The starting design is a 121-residue nanobody that sits against a largely helical surface of its target, an aminoglycoside phosphotransferase from Alphaproteobacteria.

Target: MMLFTDWYCPALDLAVDRDGFRAAWQAALAPVEQDGLPRVTVLRDFHAENIMLVDGRSGIAHFGLLDFQDALVGHPAYDLASVLEDARRDVTPMVEAAMLDRYVAATGQGTAFRAAYWALAAQRNTRILGVFVRLWKRDGKPGYRQFQPRMWGLLERDLAHPVLAPVKKWFDDNVPAAKRAAAWSE

Starting nanobody: QVQLVESGGRLVQTGGSLRLSCAASGDTSGIYTMGWFRQAPGKEREFVAAIGVRDGRTYYADSVAGRFTISRDNAKNTVALQMNSLKPEDTAIYYCAADRLTSRGRYDMYWGQGTQVTVSS

This is the structural model for those sequences.
């Protein structure tokens, strides 16, 4: 999570409210922690990054929701968001809405799952915006920058959900439009 | 940009039928999907139906499947929503929506102003 404030913001010359960032995410994720949904072990494709987050204790794992962070990795809404809001996959916003609706209907889920979906999608996409800058600046891999406009489109769509109101306010106050997708679209 | 204009919302009785229409204008190249969302007072906006512009594939929310039919008039960038067997819980503002792919691979979503549908008991 803090990859956004640690990597994205400095790369774009943004001075931001880091304490407010933590507080906004804590507020948005609290309902997801309390939703009572079953947790499952998420295998494989995030293991190396999940190990880094847990061991680091400075990012998502240290967000003050440690038990939630472990459940977040296993949350079924996170897995669905990783499929539907993938930087490399061409899922349109209305197809995403249709697939989410079908999943909720098929599994008997409700409003709590939908809120969890958008909150976890936003959290994942916020982290990825930071990861792509870290790949560029630290690892010498600039090619992922091409996905930043899509990632901003995804994140801004997620932020429309009311559960993310504190996070949306933080972005509105700290990250002007010129520093979002437009910074990468030229 | 893309402008979307809805029409057809009105008051109908339970069990009745209503047809909504939406016309897209402006830079309509790159529109991949058109569809409908709705928002009842005090509720979150929810997906209703969508149609793929190129493949004609349709998508429906579970709550409206079998009662609503989305169609596209290929001549005028218009989508329609035929709403049958209407229930009081269908009462909402209905918004037309379109997603459009930019040259950078980002989808932008466009919204109409909304049209009120009221289903009376």
């Amino acid at each position: 999570m803090m990859l956004f404030t640690d990597w994205y913001c400095p790369a774009l010359d943004l001075a931001v409210d880091r304490d407010g960032f933590r507080a906004a995410w804590q507020a948005a994720l609290a309902p997801v922690e309390q939703d009572g949904l079953p947790r499952v072990t998420v295998l494989r494709d995030f293991h190396a990054e999940n190990i880094m987050l847990v061991d680091g204790r400075s990012g998502i794992a240290h967000f003050g929701l440690l038990d939630f962070q472990d459940a977040l990795v296993g949350h079924p809404a996170y897995d669905l968001a990783s499929v539907l809001e993938d930087a490399r996959r061409d899922v349109t916003p209305m197809v995403e809405a249709a697939m989410l609706d079908r999943y909720v209907a098929a599994t008997g889920q409700g409003t709590a799952f939908r809120a969890a979906y958008w909150a976890l999608a936003a959290q994942r996409n916020t982290r990825i915006l930071g990861v792509f800058v870290r790949l560029w600046k630290r690892d010498g891999k600039p090619g992922y920058r091409q996905f930043q406009p899509r990632m901003w489109g995804l994140l801004e769509r997620d932020l429309a959900h009311p559960v993310l109101a504190p996070v949306k306010k933080w972005f509105d106050d700290n990250v002007p439009a010129a520093k979002r997708a437009a910074a990468w679209s030229e | 940009q893309v402008q979307l204009v809805e029409s057809g919302g009105r008051l109908v009785q339970t069990g009745g039928s209503l047809r909504l229409s939406c016309a897209a204008s402006g830079d309509t190249s790159g529109i991949y999907t058109m569809g409908w969302f709705r928002q009842a007072p005090g509720k979150e906006r929810e997906f209703v139906a969508a149609i793929g512009v190129r493949d004609g594939r349709t998508y429906y929310a579970d709550s409206v499947a079998g009662r609503f039919t989305i169609s596209r008039d290929n001549a005028k960038n218009t989508v329609a929503l035929q709403m049958n067997s209407l229930k009081p819980e269908d009462t909402a503002i209905y918004y037309c929506a379109a997603d459009r792919l930019t040259s950078r691979g980002r989808y932008d979503m466009y919204w109409g102003q909304g049209t009120q549908v009221t289903v009376s008991s």

Numbering is sequential, not by an antibody scheme. The binder's CDR loops and framework phenylalanines 37 and 47 surround the target stretch from Asp90 to Asp101, while CDR3 also reaches target Arg150 and Glu156. All structures and binding changes here are computed, and none is confirmed by measurement. Each design mutates the reference, the best binder so far.

## Design 1

Tyrosine 59 goes to serine, and glycine 105 and arginine 106 both to proline. In CDR2, Tyr59 rests on target Val95, Ala98 and Met99. In CDR3, the Gly105 backbone hydrogen-bonds to target Arg150, and Arg106 pairs with target Glu156.

Against the reference, this variant loses heavily on predicted affinity. No reliable pose emerges. Serine gives up packing surface and prolines may distort CDR3, but their effects cannot be separated.

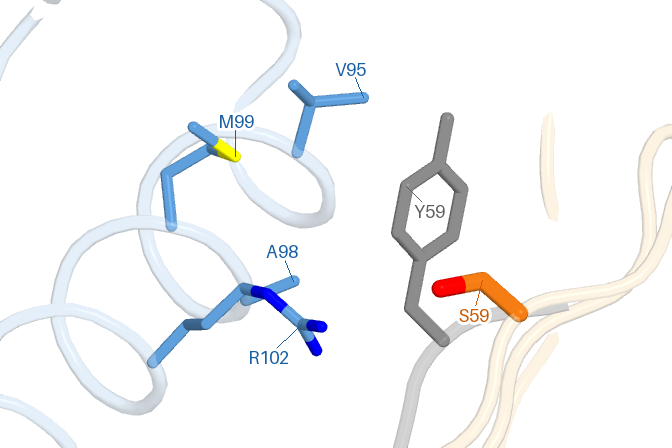
Tyrosine 59 to serine near target Val95, Ala98 and Met99, with the old side chain gray, the new orange and target residues blue. Each close-up shows one of several predicted models, with close polar atoms joined by dashes; some don't hold up in repeat predictions, and the text doesn't count them.

## Design 2

Glycine 35 and tyrosine 59 go to proline, and aspartate 99 to tyrosine. Gly35 in CDR1 grazes target Met94. Asp99 in CDR3 hydrogen-bonds to target Thr92 and the Met94 backbone.

The variant is expected to lose much affinity. Its placement is uncertain. Prolines may disturb the nanobody's strands, and tyrosine cannot reproduce a carboxylate's bonding.

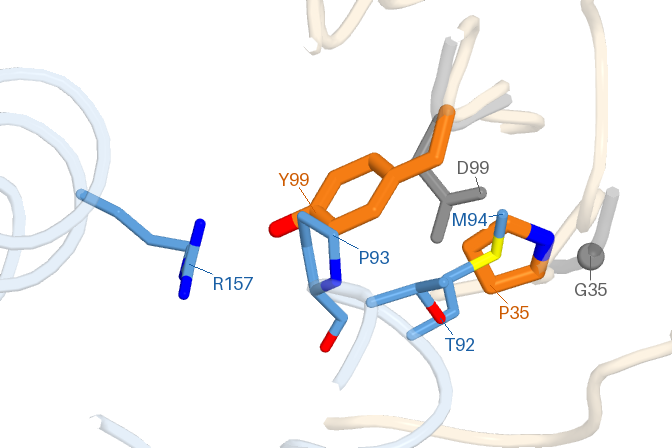
Aspartate 99 to tyrosine and glycine 35 to proline, overlaid on the reference pose near target Thr92 and Met94.

## Design 3

Glycine 35 goes to asparagine, aspartate 99 to glutamine, and tyrosine 107 to glutamate. Tyr107 in CDR3 lies against target Asp90, Thr92 and Pro93, hydrogen-bonding to Asp90.

The prediction is a large affinity loss, with no dependable pose. Removing both the charge at 99 and the ring at 107 plausibly weakens the hold around target Thr92.

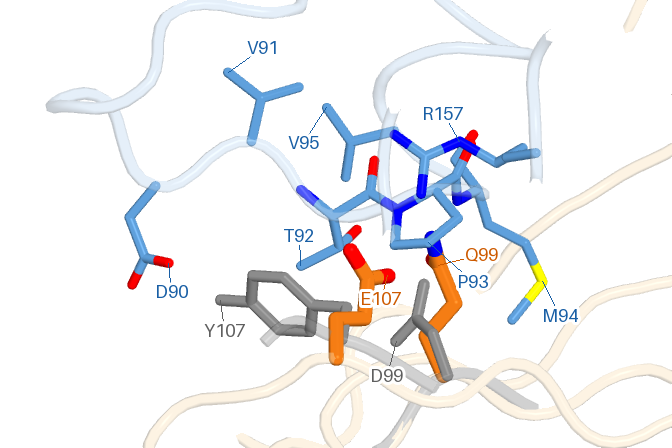
Tyrosine 107 to glutamate and aspartate 99 to glutamine, overlaid on the reference pose near target Asp90 through Val95.

## Design 4

Tyrosine 107 alone goes to arginine, replacing the ring on target Asp90, Thr92 and Pro93.

Predicted affinity falls far below the reference, and no convincing pose remains. Arginine could in principle pair with target Asp90, but a flat ring seems to matter more here.

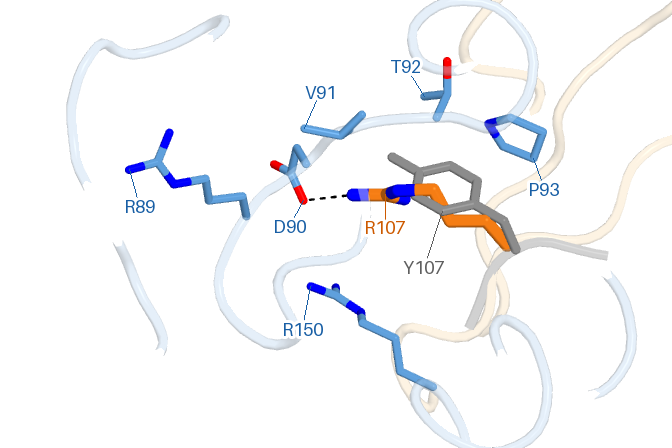
Tyrosine 107 to arginine near target Asp90, Pro93 and Arg150.

## Design 5

Glycine 35 and aspartate 99 go to tryptophan, and alanine 98 to leucine. Binder Gly35 and Ala98 only brush target Met94, whose backbone Asp99 bonds.

This variant is predicted to bind far more weakly. It has no trustworthy pose; three larger side chains probably crowd the space around target Met94.

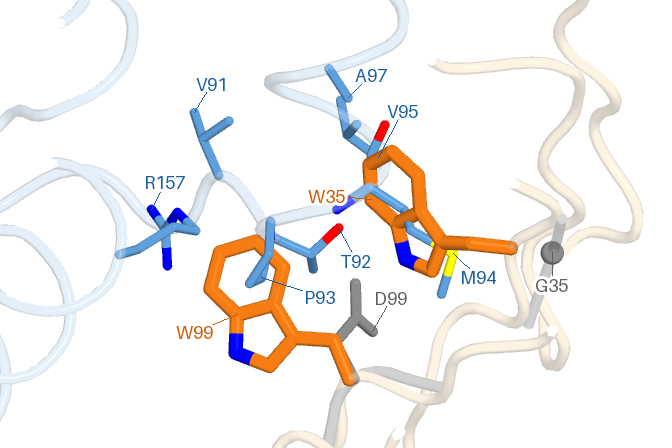
Aspartate 99 and glycine 35 to tryptophan, overlaid on the reference pose near target Thr92 and Met94.

## Design 6

Glycine 35 goes to tyrosine, tyrosine 59 to phenylalanine, and tyrosine 107 to lysine. The originals lie by target Met94, Val95 and Pro93, respectively.

A large affinity loss is computed, again without a settled pose. Losing the ring at 107 could suffice, as design 4 suggests, so the milder mutation at 59 cannot be judged.

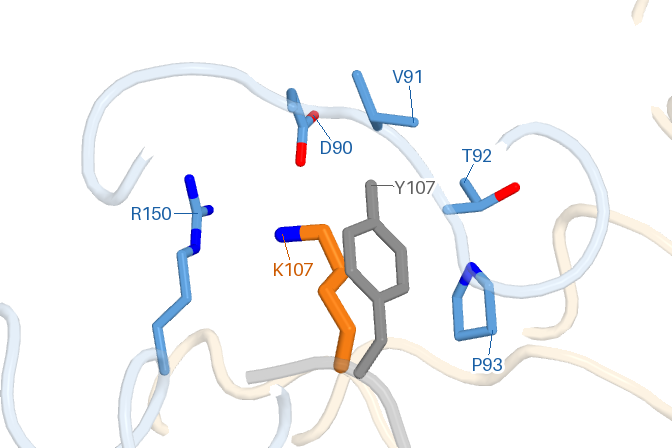
Tyrosine 107 to lysine, overlaid on the reference pose near target Asp90, Thr92 and Pro93.

## Design 7

Arginine 57 goes to isoleucine and tyrosine 107 to phenylalanine. Arg57 in CDR2 has no stable target contact, while Tyr107 offers its hydroxyl to target Asp90.

Against the reference, this variant wins on predicted affinity, and both mutations carry forward. Phe107 keeps the packing without the hydrogen bond, which appears dispensable. Ile57 makes no steady contact, and binder Tyr32 now meets target Thr92. Neither mutation can yet take the credit.

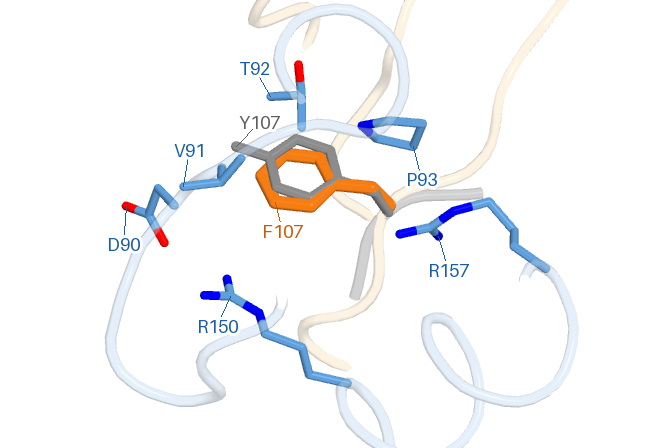
Tyrosine 107 to phenylalanine near target Asp90, Thr92 and Pro93.

## Design 8

Methionine 109, which lies against target Met94 from CDR3, goes to glutamine.

The variant is expected to keep about the same affinity, and is not adopted. Gln109 only skims target Pro93 and Met94, suggesting that close packing from this position contributes little.

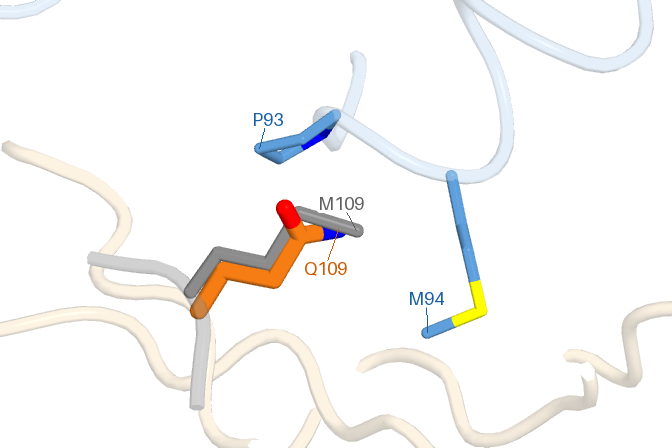
Methionine 109 to glutamine near target Pro93 and Met94.

## Design 9

Arginine 104 in CDR3, resting on target Ser185, goes to leucine.

The prediction is an affinity gain, making this the reference. Leu104 keeps that contact, and binder Asp62 gains a backbone hydrogen bond with target Asp101. An uncharged side chain may suit a patch containing target Pro149 and Ala182.

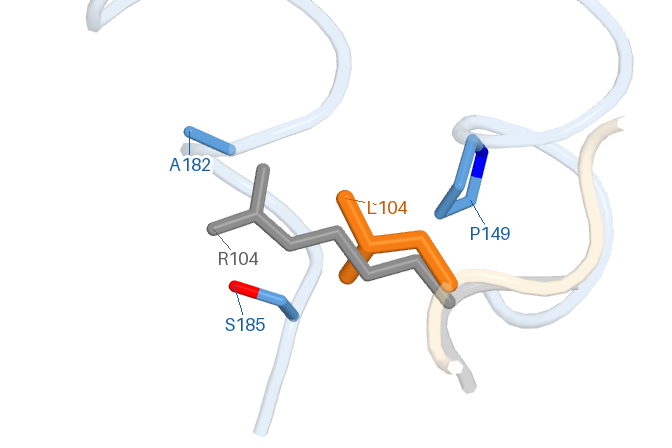
Arginine 104 to leucine near target Pro149, Ala182 and Ser185.

## Design 10

Tyrosine 32 goes to lysine and glycine 52 to glutamate. Tyr32 in CDR1 touches target Thr92; Gly52 in CDR2 has no lasting contact.

The variant roughly ties on predicted affinity, so the reference stands. Lys32 hardly reaches target Thr92, while Glu52 meets target Val95. The two changes may offset each other.

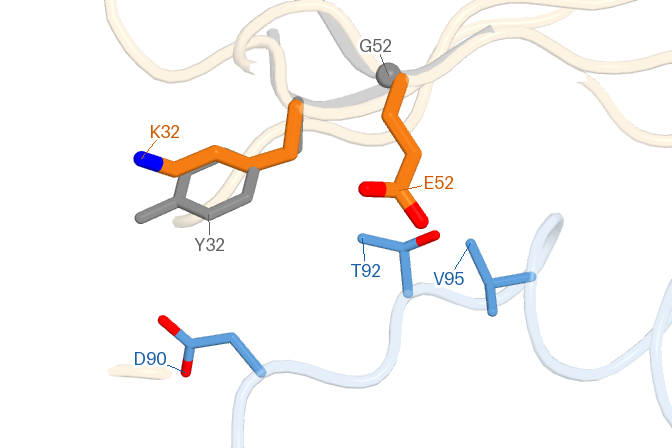
Tyrosine 32 to lysine and glycine 52 to glutamate near target Asp90, Thr92 and Val95.

## Design 11

Threonine 33 goes to valine, aspartate 99 to glutamate, and phenylalanine 107 to tyrosine. Thr33 in CDR1 and Asp99 both hydrogen-bond to target Thr92, which Phe107 also touches.

The variant is expected to lose much affinity, and no clear pose forms. Each mutation is conservative, but together they may unsettle the fit around target Thr92.

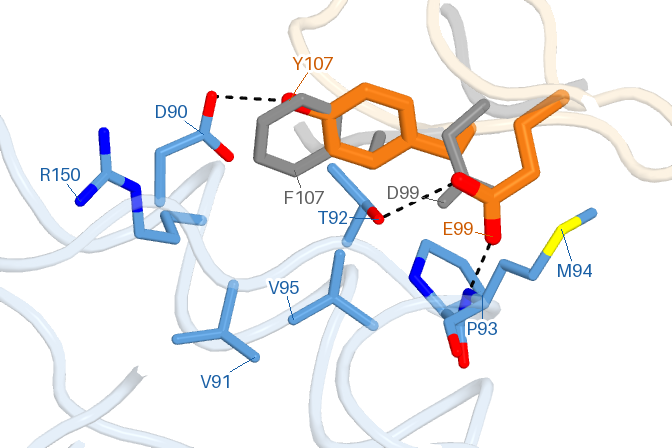
Aspartate 99 to glutamate and phenylalanine 107 to tyrosine near target Asp90 through Val95.

## Design 12

Glycine 52 goes to glutamate, aspartate 99 to glutamate, and phenylalanine 107 to tyrosine. Gly52 sits clear of the target; the other two contact target Thr92 and Pro93.

A large loss is predicted. Yet Glu99 keeps the aspartate's contacts, and Tyr107 bonds to target Asp90. Binder Thr33 loses its bond to target Thr92, hinting at a poorer fit, but the contacts hardly explain so large a drop.

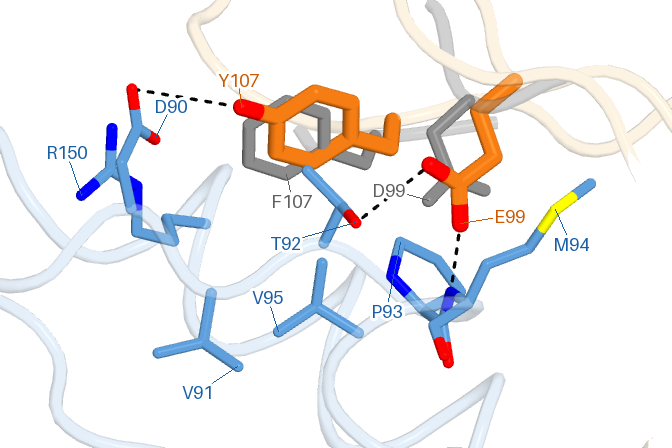
Phenylalanine 107 to tyrosine and aspartate 99 to glutamate near target Asp90, Thr92 and Met94.

## Design 13

Aspartate 99 alone goes to glutamate, lengthening the side chain that bonds target Thr92 and the Met94 backbone.

Against the reference, it loses badly on predicted affinity and has no reliable pose. With these neighbors, one extra methylene apparently fits poorly, which could also account for designs 11 and 12.

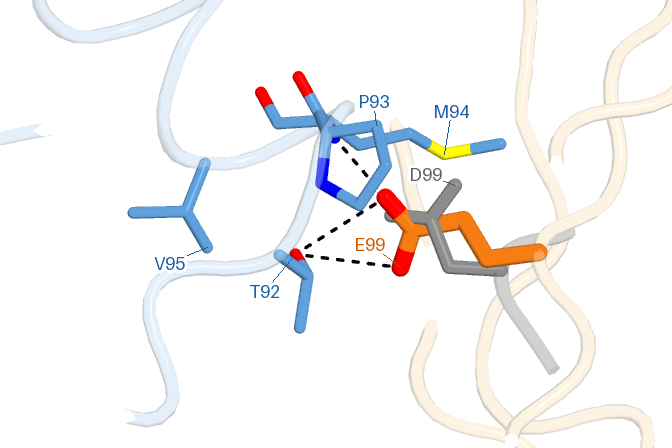
Aspartate 99 to glutamate near target Thr92, Pro93 and Met94.

## Design 14

Phenylalanine 107, lying on target Asp90, Thr92 and Pro93, alone goes to tyrosine.

The variant is expected to lose affinity. The hydrogen bond to target Asp90 returns, but binder Phe47 and Tyr59 lose packing on target Ala97 and Ala98, respectively. The hydroxyl may nudge the binder off its seat, which supports a role for Phe107 in design 7.

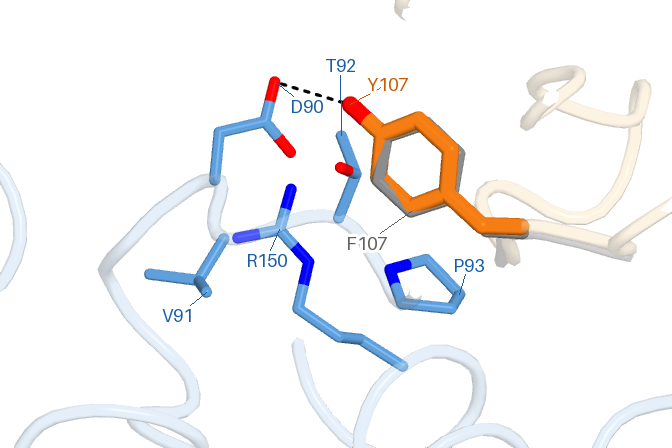
Phenylalanine 107 to tyrosine near target Asp90, Thr92 and Pro93.

## Design 15

Tyrosine 32 goes to lysine, threonine 33 to valine, and aspartate 99 to glutamate. All three originals contact target Thr92, the last two through hydrogen bonds.

The prediction is an affinity gain, and all three enter the reference. Lys32 reaches target Asp90, Val33 covers target Thr92, Met94 and Val95, and Glu99 keeps both hydrogen bonds. Binder Tyr60 and Asp62 now engage target Arg102. Since Glu99 alone is unfavorable, the gain probably depends on the combination.

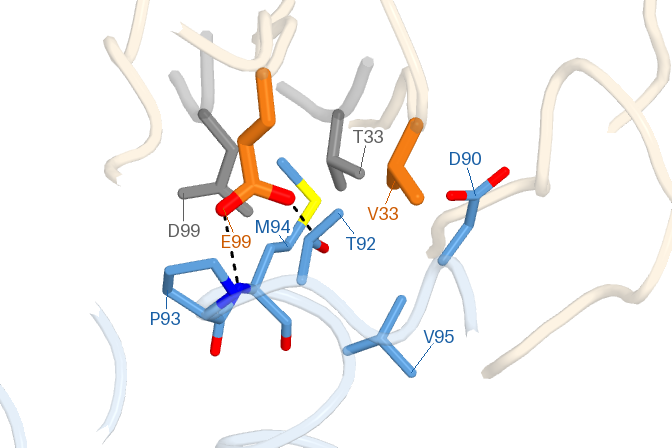
Aspartate 99 to glutamate and threonine 33 to valine near target Thr92, Met94 and Val95.

## Design 16

Glutamate 99 goes to aspartate, serine 103 to proline, and phenylalanine 107 to tyrosine. Glu99 bonds target Thr92 and Met94, the Ser103 backbone bonds target Ser185, and Phe107 touches target Thr92, Pro93 and Arg150.

Against the reference, this variant loses on predicted affinity. The pose moves: Pro103 has no stable contact, and binder Lys32 and Val33 leave target Asp90 and Val95. The shorter acid or the proline may undo the new fit.

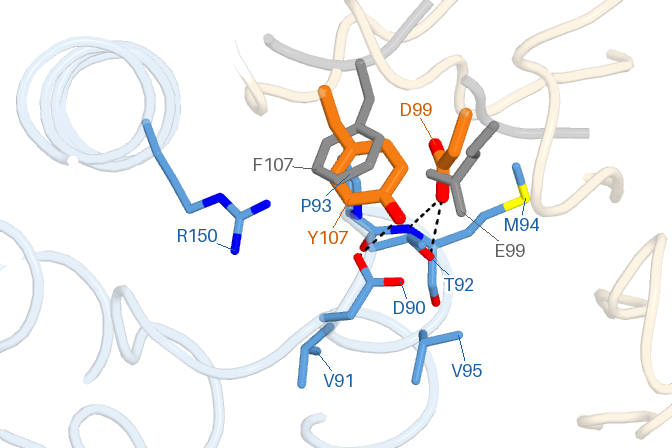
Glutamate 99 to aspartate and phenylalanine 107 to tyrosine near target Asp90, Thr92 and Met94.

## Design 17

Phenylalanine 107 alone goes to tyrosine, this time starting from contacts with target Thr92, Pro93 and Arg150.

The variant is expected to keep about the same affinity, and the reference stays. Tyr107 packs against target Thr92 and Pro93 without bonding Asp90. The hydroxyl's cost apparently depends on the surrounding residues.

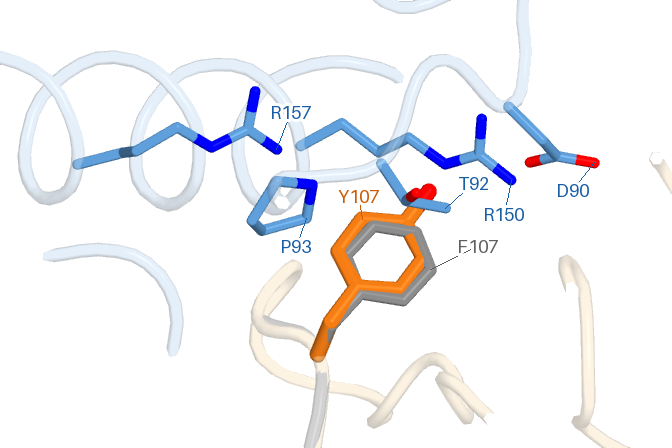
Phenylalanine 107 to tyrosine near target Thr92, Pro93 and Arg150.

## Design 18

Glutamate 99 and methionine 109, both touching target Met94, go to arginine.

A large affinity loss is predicted, with no credible pose. Arginine at 99 cannot accept the carboxylate's hydrogen bonds, a likely cause, though Arg109 may contribute.

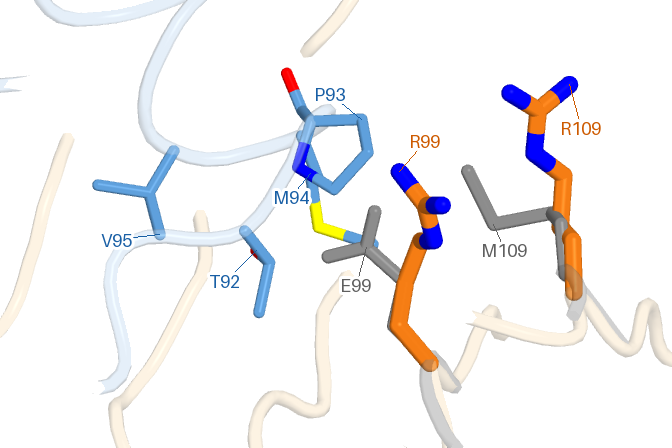
Glutamate 99 and methionine 109 to arginine, overlaid on the reference pose near target Thr92 and Met94.

## What the target wants

Design 15 is the best overall, predicted to bind far better than the start, with moderate confidence in its interface. It carries Lys32, Val33, Ile57, Glu99, Leu104 and Phe107.

Final nanobody: QVQLVESGGRLVQTGGSLRLSCAASGDTSGIKVMGWFRQAPGKEREFVAAIGVRDGITYYADSVAGRFTISRDNAKNTVALQMNSLKPEDTAIYYCAAERLTSLGRFDMYWGQGTQVTVSS

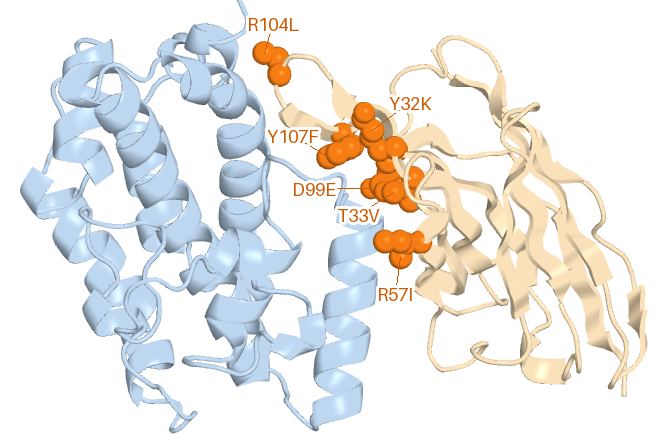
The final complex, with the target pale blue, the binder pale orange and mutated side chains as orange spheres.

The predictions favor an acid at binder position 99, bonding target Thr92 and the Met94 backbone: glutamate when Lys32 and Val33 accompany it, aspartate in the original setting. They favor an aromatic ring at 107 over target Pro93, with phenylalanine matching or beating tyrosine, and leucine over arginine at 104, near target Ala181 and Ala182.

Binder Val33, Phe37, Phe47 and Tyr59 supply hydrophobic packing around target Met94 and Val95, while Asp62 and Arg106 form salt bridges with target Arg102 and Glu156. These contacts are not tested individually.

The predictions disfavor charge at 107 and losing the acid at 99. Prolines and replacements of Gly35 also look risky, although they appear only alongside other mutations.